# Substitutions in a nanobody directed at nucleoside-triphosphatase ENM38_05625

The target is nucleoside-triphosphatase ENM38_05625 from a Nitrososphaeria archaeon.

Target sequence: MRLAVITGPPGSGKTTALVRVAEILGSRGVAVGGFYTREGREGGVRRGFEVVAIPSGETAWLALRGGSSRFRVGAYAVFPENLERVGIPQLERSLEEGRVLLVDEVGPMELLSERFVRSVERVLEAARASAFTVHFRARHPLIERLRSSATLLEVVRFGTSHLVAERVAAHLLG

Starting nanobody (VHH), numbered sequentially along the chain: QVQLVESGGGLVQPGRSLRLSCAASGYTYSINYMAWYRQAPGKQRELVASIDRDGSTNYADSVKGRFTISRDNGKNTVYLQMNSLKPEDTAVYYCNVNFSIYWGQGTQVTVSS

Modelled complex:
């Protein structure tokens, strides 16, 4: 298995690096699948974070500022059921199809879903090539397993996303 | 049925401009990511430019400052304005959406004296 783990401080460019990996793999005709997260805005104001499925393009709010949910991380109400409806099915289908798997992010919001944890464990057991971004500071058994199982571990710093992405893509291609 | 239709290519002299467009249809969900790639003879396909739904863009170093990607979300259409064309820009240009394995037929751009 080729497993890349990408970490780095908030705002360092982890999502940018993972998207760039998808672009490089696409230029080589390599099929990818999974999901990434993006900042969602309304009227120029950050409202939260969306999960975006790869390649279907389906989206849902993972987290909303000021929303109502029994789950919270910081200022955000978190909706694990939306990750389970949008992101996880795309990841699981992509695993079944033998795609290179790309997941942004394994962090406190996503880890509220037990189904997500189990799906990532299946990826670690069965996938030939995958890349994950992981939260820089969070502690969780799954994050520890990802870091210890990684065949490539990268830290993104400000301005280094493109170099990290090139090394990760080369590693996944073999 | 998903369809990608590229247009706007042609034969032009160095220093001239072309505008490519790609219309995407048949998608069930929003198109969050749109990109232009190119492939010159004997070369690997390479990313030229990309744009996400909020308008954030990325460009290959070889085209920065000369090419501009834009999109019309209401029409699911991506554009590539190519200025100051050089012979090394000669390639078949393809669009891609949502990191899909589906490619259009492409549009030929030839920059020659």
């Amino acid at each position: 298995m080729r497993l890349a783990v990408i970490t780095g401080p908030p705002g360092s460019g982890k999502t940018t690096a993972l998207v760039r990996v998808a672009e490089i793999l696409g230029s080589r005709g390599v099929a990818v699948g999974g999901f990434y997260t993006r900042e969602g805005r309304e009227g120029g104001v950050r409202r939260g974070f969306e999960v975006v499925a790869i390649p279907s393009g389906e989206t849902a709010w993972l987290a909303l500022r000021g929303g109502s949910s029994r789950f919270r991380v910081g200022a955000y109400a978190v909706f694990p059921e939306n990750l389970e409806r949008v992101g996880i099915p795309q990841l699981e289908r992509s695993l079944e199809e033998g795609r290179v798997l790309l997941v942004d992010e394994v962090g406190p919001m996503e880890l509220l879903s037990e189904r997500f944890v189990r799906s990532v464990e299946r990826v670690l057991e069965a996938a030939r090539a995958s890349a994950f971004t992981v939260h820089f500071r969070a502690r969780h058994p799954l994050i520890e397993r990802l870091r210890s199982s990684a065949t490539l571990l990268e830290v993104v710093r400000f301005g280094t996303s493109h170099l990290v992405a090139e090394r990760v893509a080369a590693h996944l291609l073999g | 049925q998903v369809q990608l239709v590229e247009s706007g290519g042609g034969l032009v002299q160095p220093g001239r401009s072309l505008r490519l467009s790609c219309a995407a249809s048949g998608y069930t969900y929003s198109i969050n990511y749109m990109a232009w790639y190119r492939q010159a003879p004997g070369k690997q396909r390479e990313l030229v430019a990309s744009i996400d739904r909020d308008g954030s863009t990325n460009y290959a170093d070889s085209v920065k400052g000369r090419f501009t990607i834009s999109r019309d979300n209401g029409k699911n259409t991506v554009y590539l304005q190519m200025n100051s064309l050089k012979p090394e820009d000669t390639a078949v240009y393809y669009c891609n959406v949502n990191f899909s394995i589906y490619w259009g037929q492409g549009t030929q751009v030839t920059v020659s004296s």

All structures and binding outcomes below come from prediction, not measurement.

(1) The starting design carrying I101L is predicted to outperform its parent in binding the target. In CDR3, I101 packs against target A31, whereas leucine also reaches target G29 and V30. Moving the branch point further along the side chain may let it cover more of this surface. I101L is kept, and this variant becomes the working design.

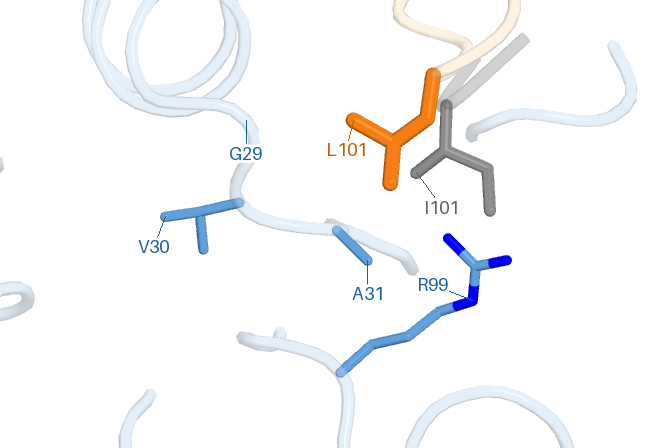
I101L beside target G29, V30, A31 and R99, with the old side chain in gray, the new one in orange and target residues in blue. Each close-up shows one of several predicted models, with close polar atoms joined by dashes; the description keeps to bonds found in a majority of the models.

(2) The R53Y+N98I variant, built from the working design, is a far weaker binder in the prediction. R53 in CDR2 forms a salt bridge with target E50 and lies against target R38 despite their like charges, while N98 in CDR3 grazes target P55, S56 and G57. The variant cannot be placed reliably on the target, and neither substitution can be blamed separately. Both are dropped.

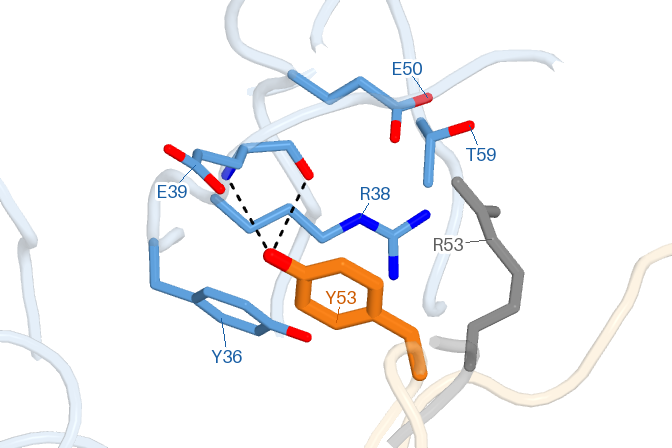
R53Y with target Y36, R38, E39, E50 and T59.

(3) The computed effect of S30T+D54S is to weaken the interaction greatly. S30 in CDR1 only brushes target G57, whereas D54 in CDR2 makes a salt bridge with target R38. No dependable binding geometry emerges for the variant. Removal of the negative charge is a plausible cause, although S30T may contribute, and the working design is unchanged.

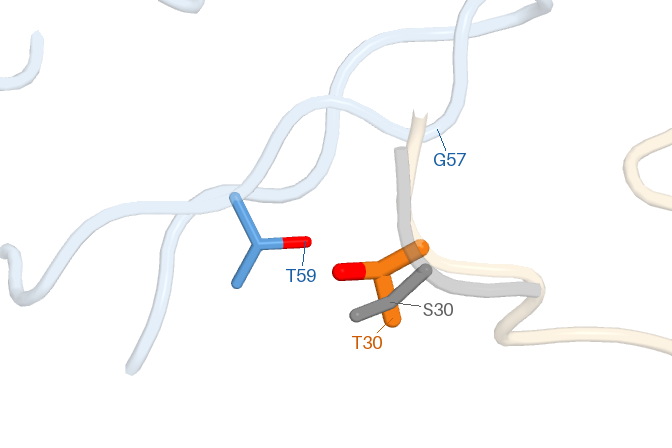
S30T, overlaid on the earlier design's pose, with target G57 and T59.

(4) With N32T, the nanobody is expected to bind far less well than the working design. N32 in CDR1 rests on target V52 and hydrogen-bonds to the backbone of target G57. Threonine branches close to the main chain and may be unable to present its polar group usefully here, though the modelled complex is too uncertain to show this. N32 is retained.

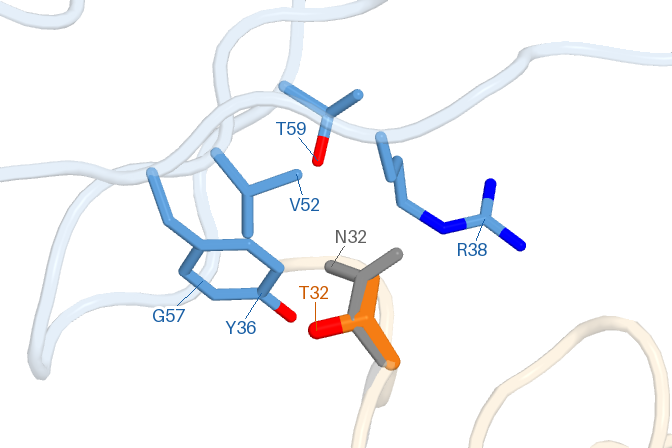
N32T, overlaid on the earlier design's pose, with target Y36, R38, V52, G57 and T59.

(5) The R53K+S100R variant is predicted to be neither appreciably stronger nor weaker than the working design. Lysine keeps the positive charge at CDR2 position 53, but here lacks the salt bridge to target E50 and only skims target R38. At CDR3 position 100, serine and arginine alike make marginal contact with target P55. The E50 bridge thus appears dispensable in this setting, unless the two changes offset each other. Neither is adopted.

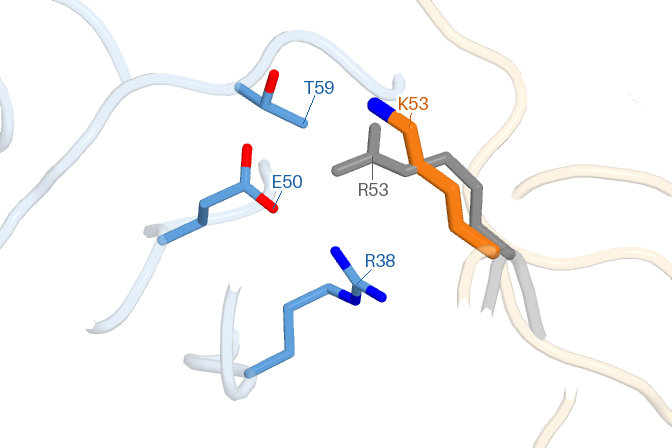
R53K with target R38, E50 and T59.

(6) N32D+Y33T greatly weakens the modelled interaction. In CDR1, D32 stays against target V52 and exchanges the backbone bond to target G57 for a hydrogen bond to target Y36 and a salt bridge with target R38. Binder Y33 both packs against and hydrogen-bonds to target E23, whereas the shorter T33 merely grazes target Y36. Binder F99 picks up contact with E23. Loss of the tyrosine may outweigh these gains, but the pair does not separate the two effects, and it is discarded.

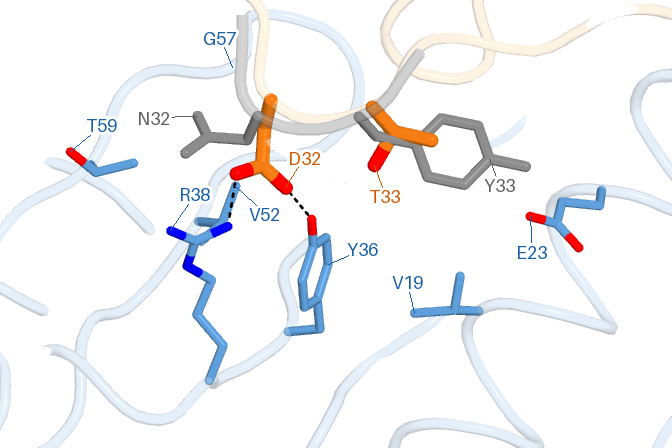
N32D+Y33T with target residues including E23, Y36, R38, V52 and G57.

(7) The nanobody carrying Y29Q+F99L falls far short of the working design in predicted binding. Y29 in CDR1 lies along target S56, G57 and E58, and F99 in CDR3 sits on a hydrophobic patch formed by target V19, A22 and I54. Both aromatic rings are removed, and the variant has no trustworthy placement. Either loss could be responsible, and neither substitution is kept.

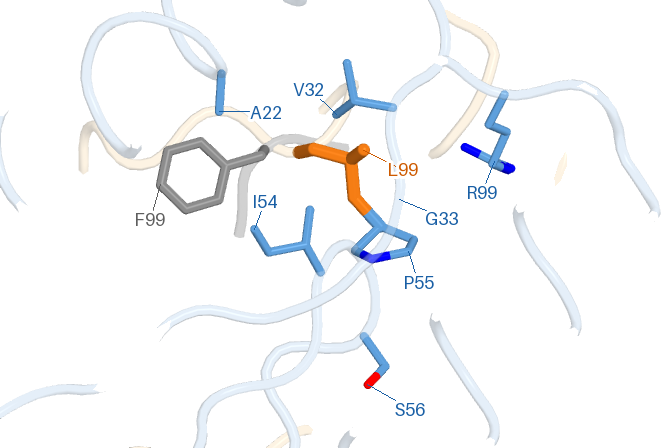
F99L with target residues including A22, V32, I54 and P55.

(8) Built from the working design, the N32Y+Y33K variant is computed to be much the weaker binder. It puts a bulky ring where N32 meets target V52 and G57, and a flexible cation where Y33 meets target E23. Lysine could in principle pair with that glutamate, but no reliable complex is obtained. Crowding at position 32 and lost ring packing at position 33 are both possible explanations. The pair is dropped.

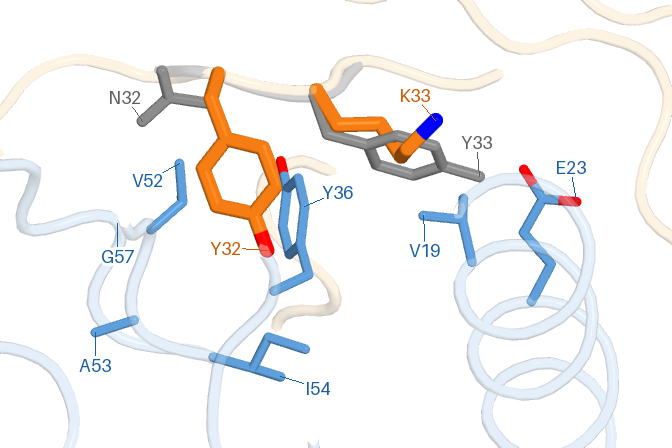
N32Y+Y33K, overlaid on the earlier design's pose, with target residues including E23, Y36, V52 and G57.

(9) The predicted consequence of D54G is a much weaker interaction. Glycine removes the CDR2 carboxylate that pairs with target R38, and the nanobody's position on the target becomes uncertain. This single substitution agrees with variant 3 and suggests that the salt bridge matters, although glycine may also loosen the loop. D54 stays.

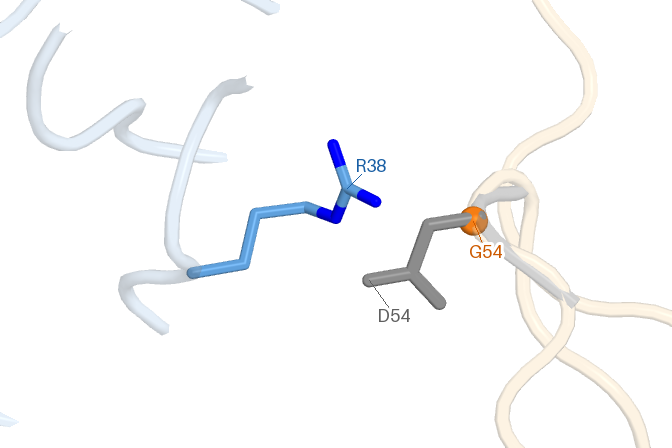
D54G, overlaid on the earlier design's pose, with target R38.

(10) With Y29F+L101P, the nanobody surpasses the working design in predicted binding. F29 lacks the tyrosine hydroxyl and no longer packs against target G57, but keeps a ring against target S56 and E58. In CDR3, proline trades leucine's contacts with target G29, V30 and A31 for contact with target P55. Proline restricts the backbone and may steady the loop bearing binder F99, but the gain cannot be assigned to either change alone. Both enter the working design.

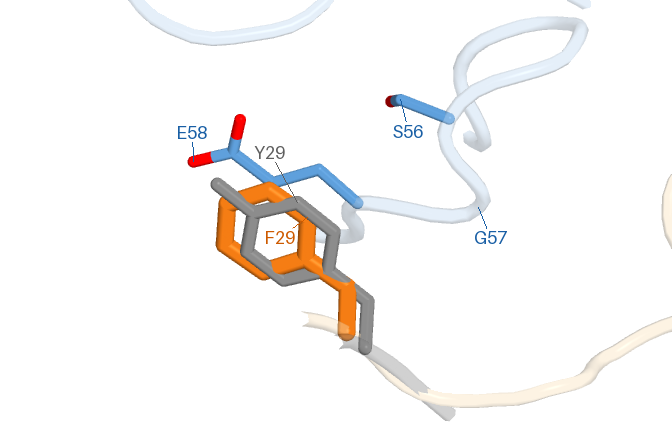
Y29F with target S56, G57 and E58.

(11) The N32H+F99Q variant is expected to bind far more weakly than the new working design. Histidine replaces the small amide that contacts target V52 and G57, and glutamine replaces a ring that now rests on target V19, A22, Y36 and I54. A polar side chain probably suits that largely nonpolar patch poorly. The variant yields no credible arrangement, however, and N32H may share responsibility. Neither is carried forward.

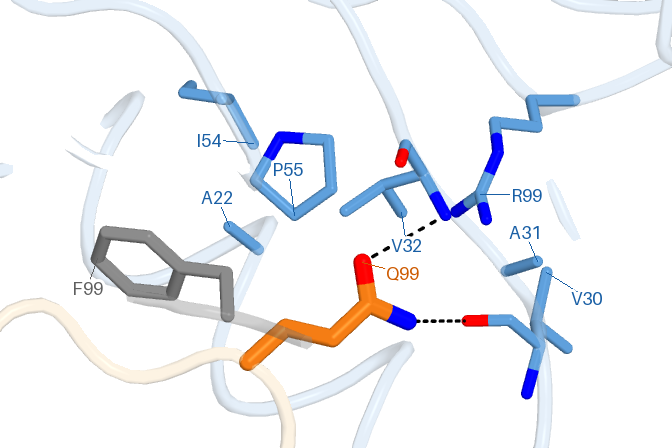
F99Q with target residues including A22, V32, I54 and P55.

(12) N32D+R53K strengthens the computed interaction. D32 gives up asparagine's contacts with target V52 and G57, hydrogen-bonds to target Y36 and forms a salt bridge with target R38. R53 only brushes R38 in the working design, whereas K53 lies against it, despite the like charge, and pairs with target E50. Elsewhere, binder F29 and N98 gain packing against target G57, N98 bonds to the backbone of target S56, and binder Y37 loses its packing against target S27. Complementary charges across the R38 and E50 patch plausibly explain the gain, although neither substitution is tested alone. The result also points to Y33T as the likelier liability in variant 6. N32D and R53K join the working design.

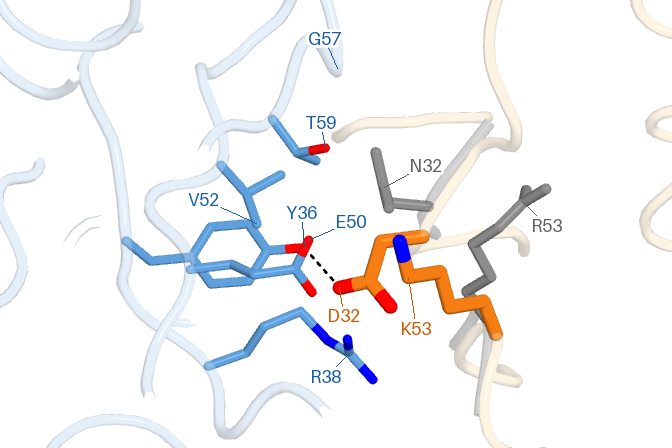
N32D+R53K with target Y36, R38, E50, V52, G57 and T59.

(13) The nanobody carrying Y27D+F99L is predicted to underperform the working design by a wide margin. Y27 in CDR1 has only a glancing contact with target S56, whereas F99 spans target V19, A22, Y36 and I54. The variant's binding mode is unresolved. Together with variant 7, this suggests that leucine cannot stand in for the ring, although a second substitution is present in both cases. The pair is discarded.

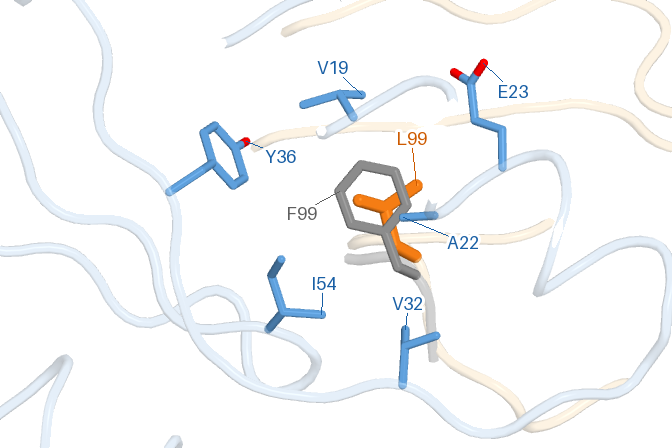
F99L with target V19, A22, E23, V32, Y36 and I54.

(14) The S50T variant is modelled as a weaker binder than the working design. S50 in CDR2 hydrogen-bonds to target E23 in the starting design but by now only grazes it, and threonine does the same. The contacts do not explain the cost of the added methyl group. S50 is retained.

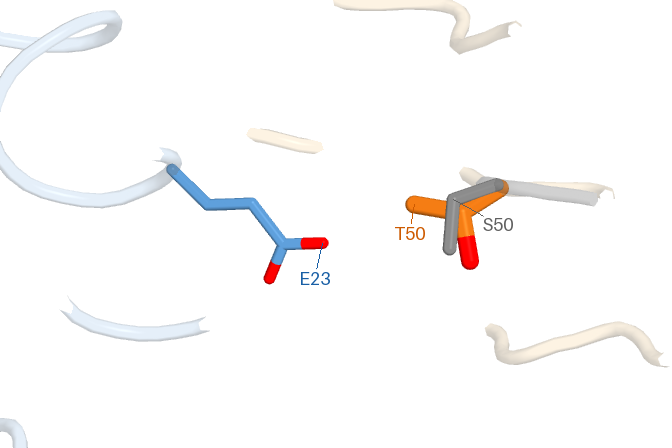
S50T with target E23.

(15) The expected effect of Y27S+F99S is a sharp weakening of the interaction. Serine replaces both the peripheral CDR1 tyrosine near target S56 and the CDR3 ring on the hydrophobic patch, and the variant cannot be positioned with confidence. F99S is the likelier cause, since a small polar residue could cover little of that patch, but it is not isolated here. Neither change is kept.

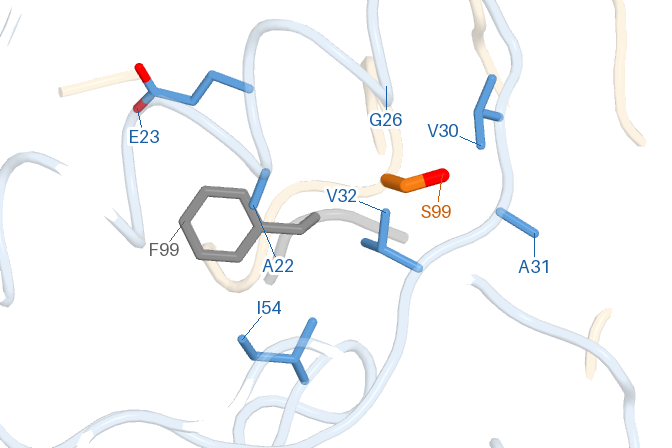
F99S with target residues including A22, E23, V32 and I54.

(16) With F99M alone, the nanobody falls far below the working design in computed binding. Methionine still packs against target V19 and A22 but loses the contacts that phenylalanine makes with target Y36 and I54. Hydrophobicity alone therefore seems insufficient. A need for a broad, rigid ring would fit this result and those of the leucine, glutamine and serine variants. F99 stays.

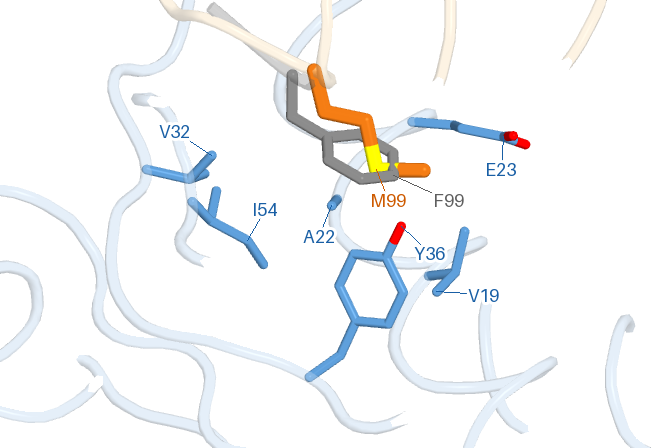
F99M with target V19, A22, E23, V32, Y36 and I54.

(17) The F29L+D32E variant, built from the working design, is predicted to be the weaker binder. F29 packs against target G57 and E58, whereas leucine scarcely reaches E58. E32 keeps the salt bridge with target R38 but loses the hydrogen bond to target Y36, and lies against target V52, G57 and T59. Binder K53 loses its packing against R38 and its bridge to target E50, and binder N98 loses its bond to target S56, while binder Y37 regains target S27. The longer acid may disturb the polar network, or the missing ring may be responsible. Neither substitution is adopted.

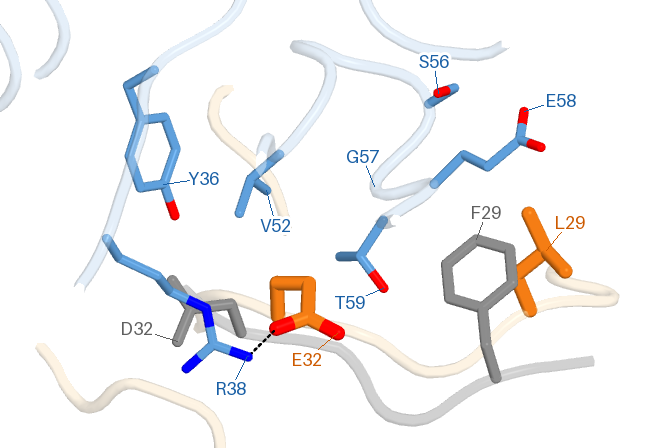
F29L+D32E with target residues including Y36, R38, V52, G57 and E58.

The best design overall is variant 12, which differs from the start by Y29F+N32D+R53K+I101P. It is predicted to bind far better than the starting nanobody, and its interface is modelled with confidence.

Final sequence: QVQLVESGGGLVQPGRSLRLSCAASGYTFSIDYMAWYRQAPGKQRELVASIDKDGSTNYADSVKGRFTISRDNGKNTVYLQMNSLKPEDTAVYYCNVNFSPYWGQGTQVTVSS

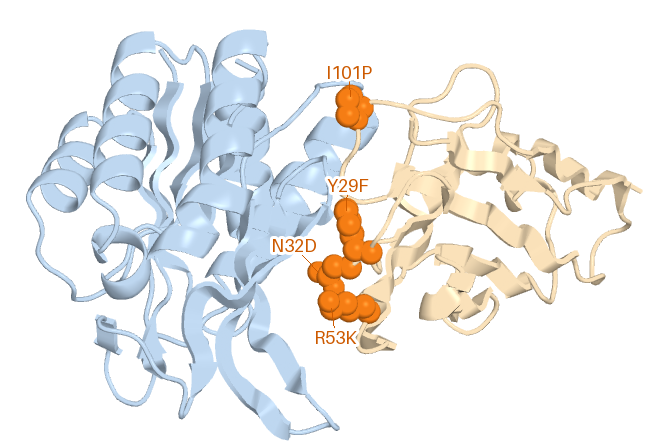
The whole final complex, with the target in pale blue, the nanobody in pale orange and the side chains that differ from the start as orange spheres.

Against this target, the predictions favor a phenylalanine at binder position 99, covering target V19, A22, Y36 and I54, together with acidic side chains around target R38. Binder D54 and D32 both pair with that arginine, and D32 also bonds to target Y36. Binder K53 complements target E50, although the evidence for that bridge is weaker. A tyrosine at binder position 33 appears preferred for packing against and hydrogen-bonding to target E23, an inference that rests on paired substitutions.

Around these positions, the favored design covers the target stretch from P55 to E58 with an aromatic ring at binder position 29, an asparagine at 98 that bonds to the target backbone, and a proline at 101 that also meets target A31. The framework contributes as well, with binder Q44, R45 and L47 contacting target R28, S27 and E23, respectively.

The predictions most clearly disfavor replacing binder F99, even with hydrophobic methionine, removing the acid at position 54, and placing threonine at position 32, with a smaller penalty for threonine at 50. Paired substitutions further caution against larger residues at position 32 and against losing the rings at 29 and 33. Side-chain shape and length appear to matter here even when charge or hydrophobicity is preserved.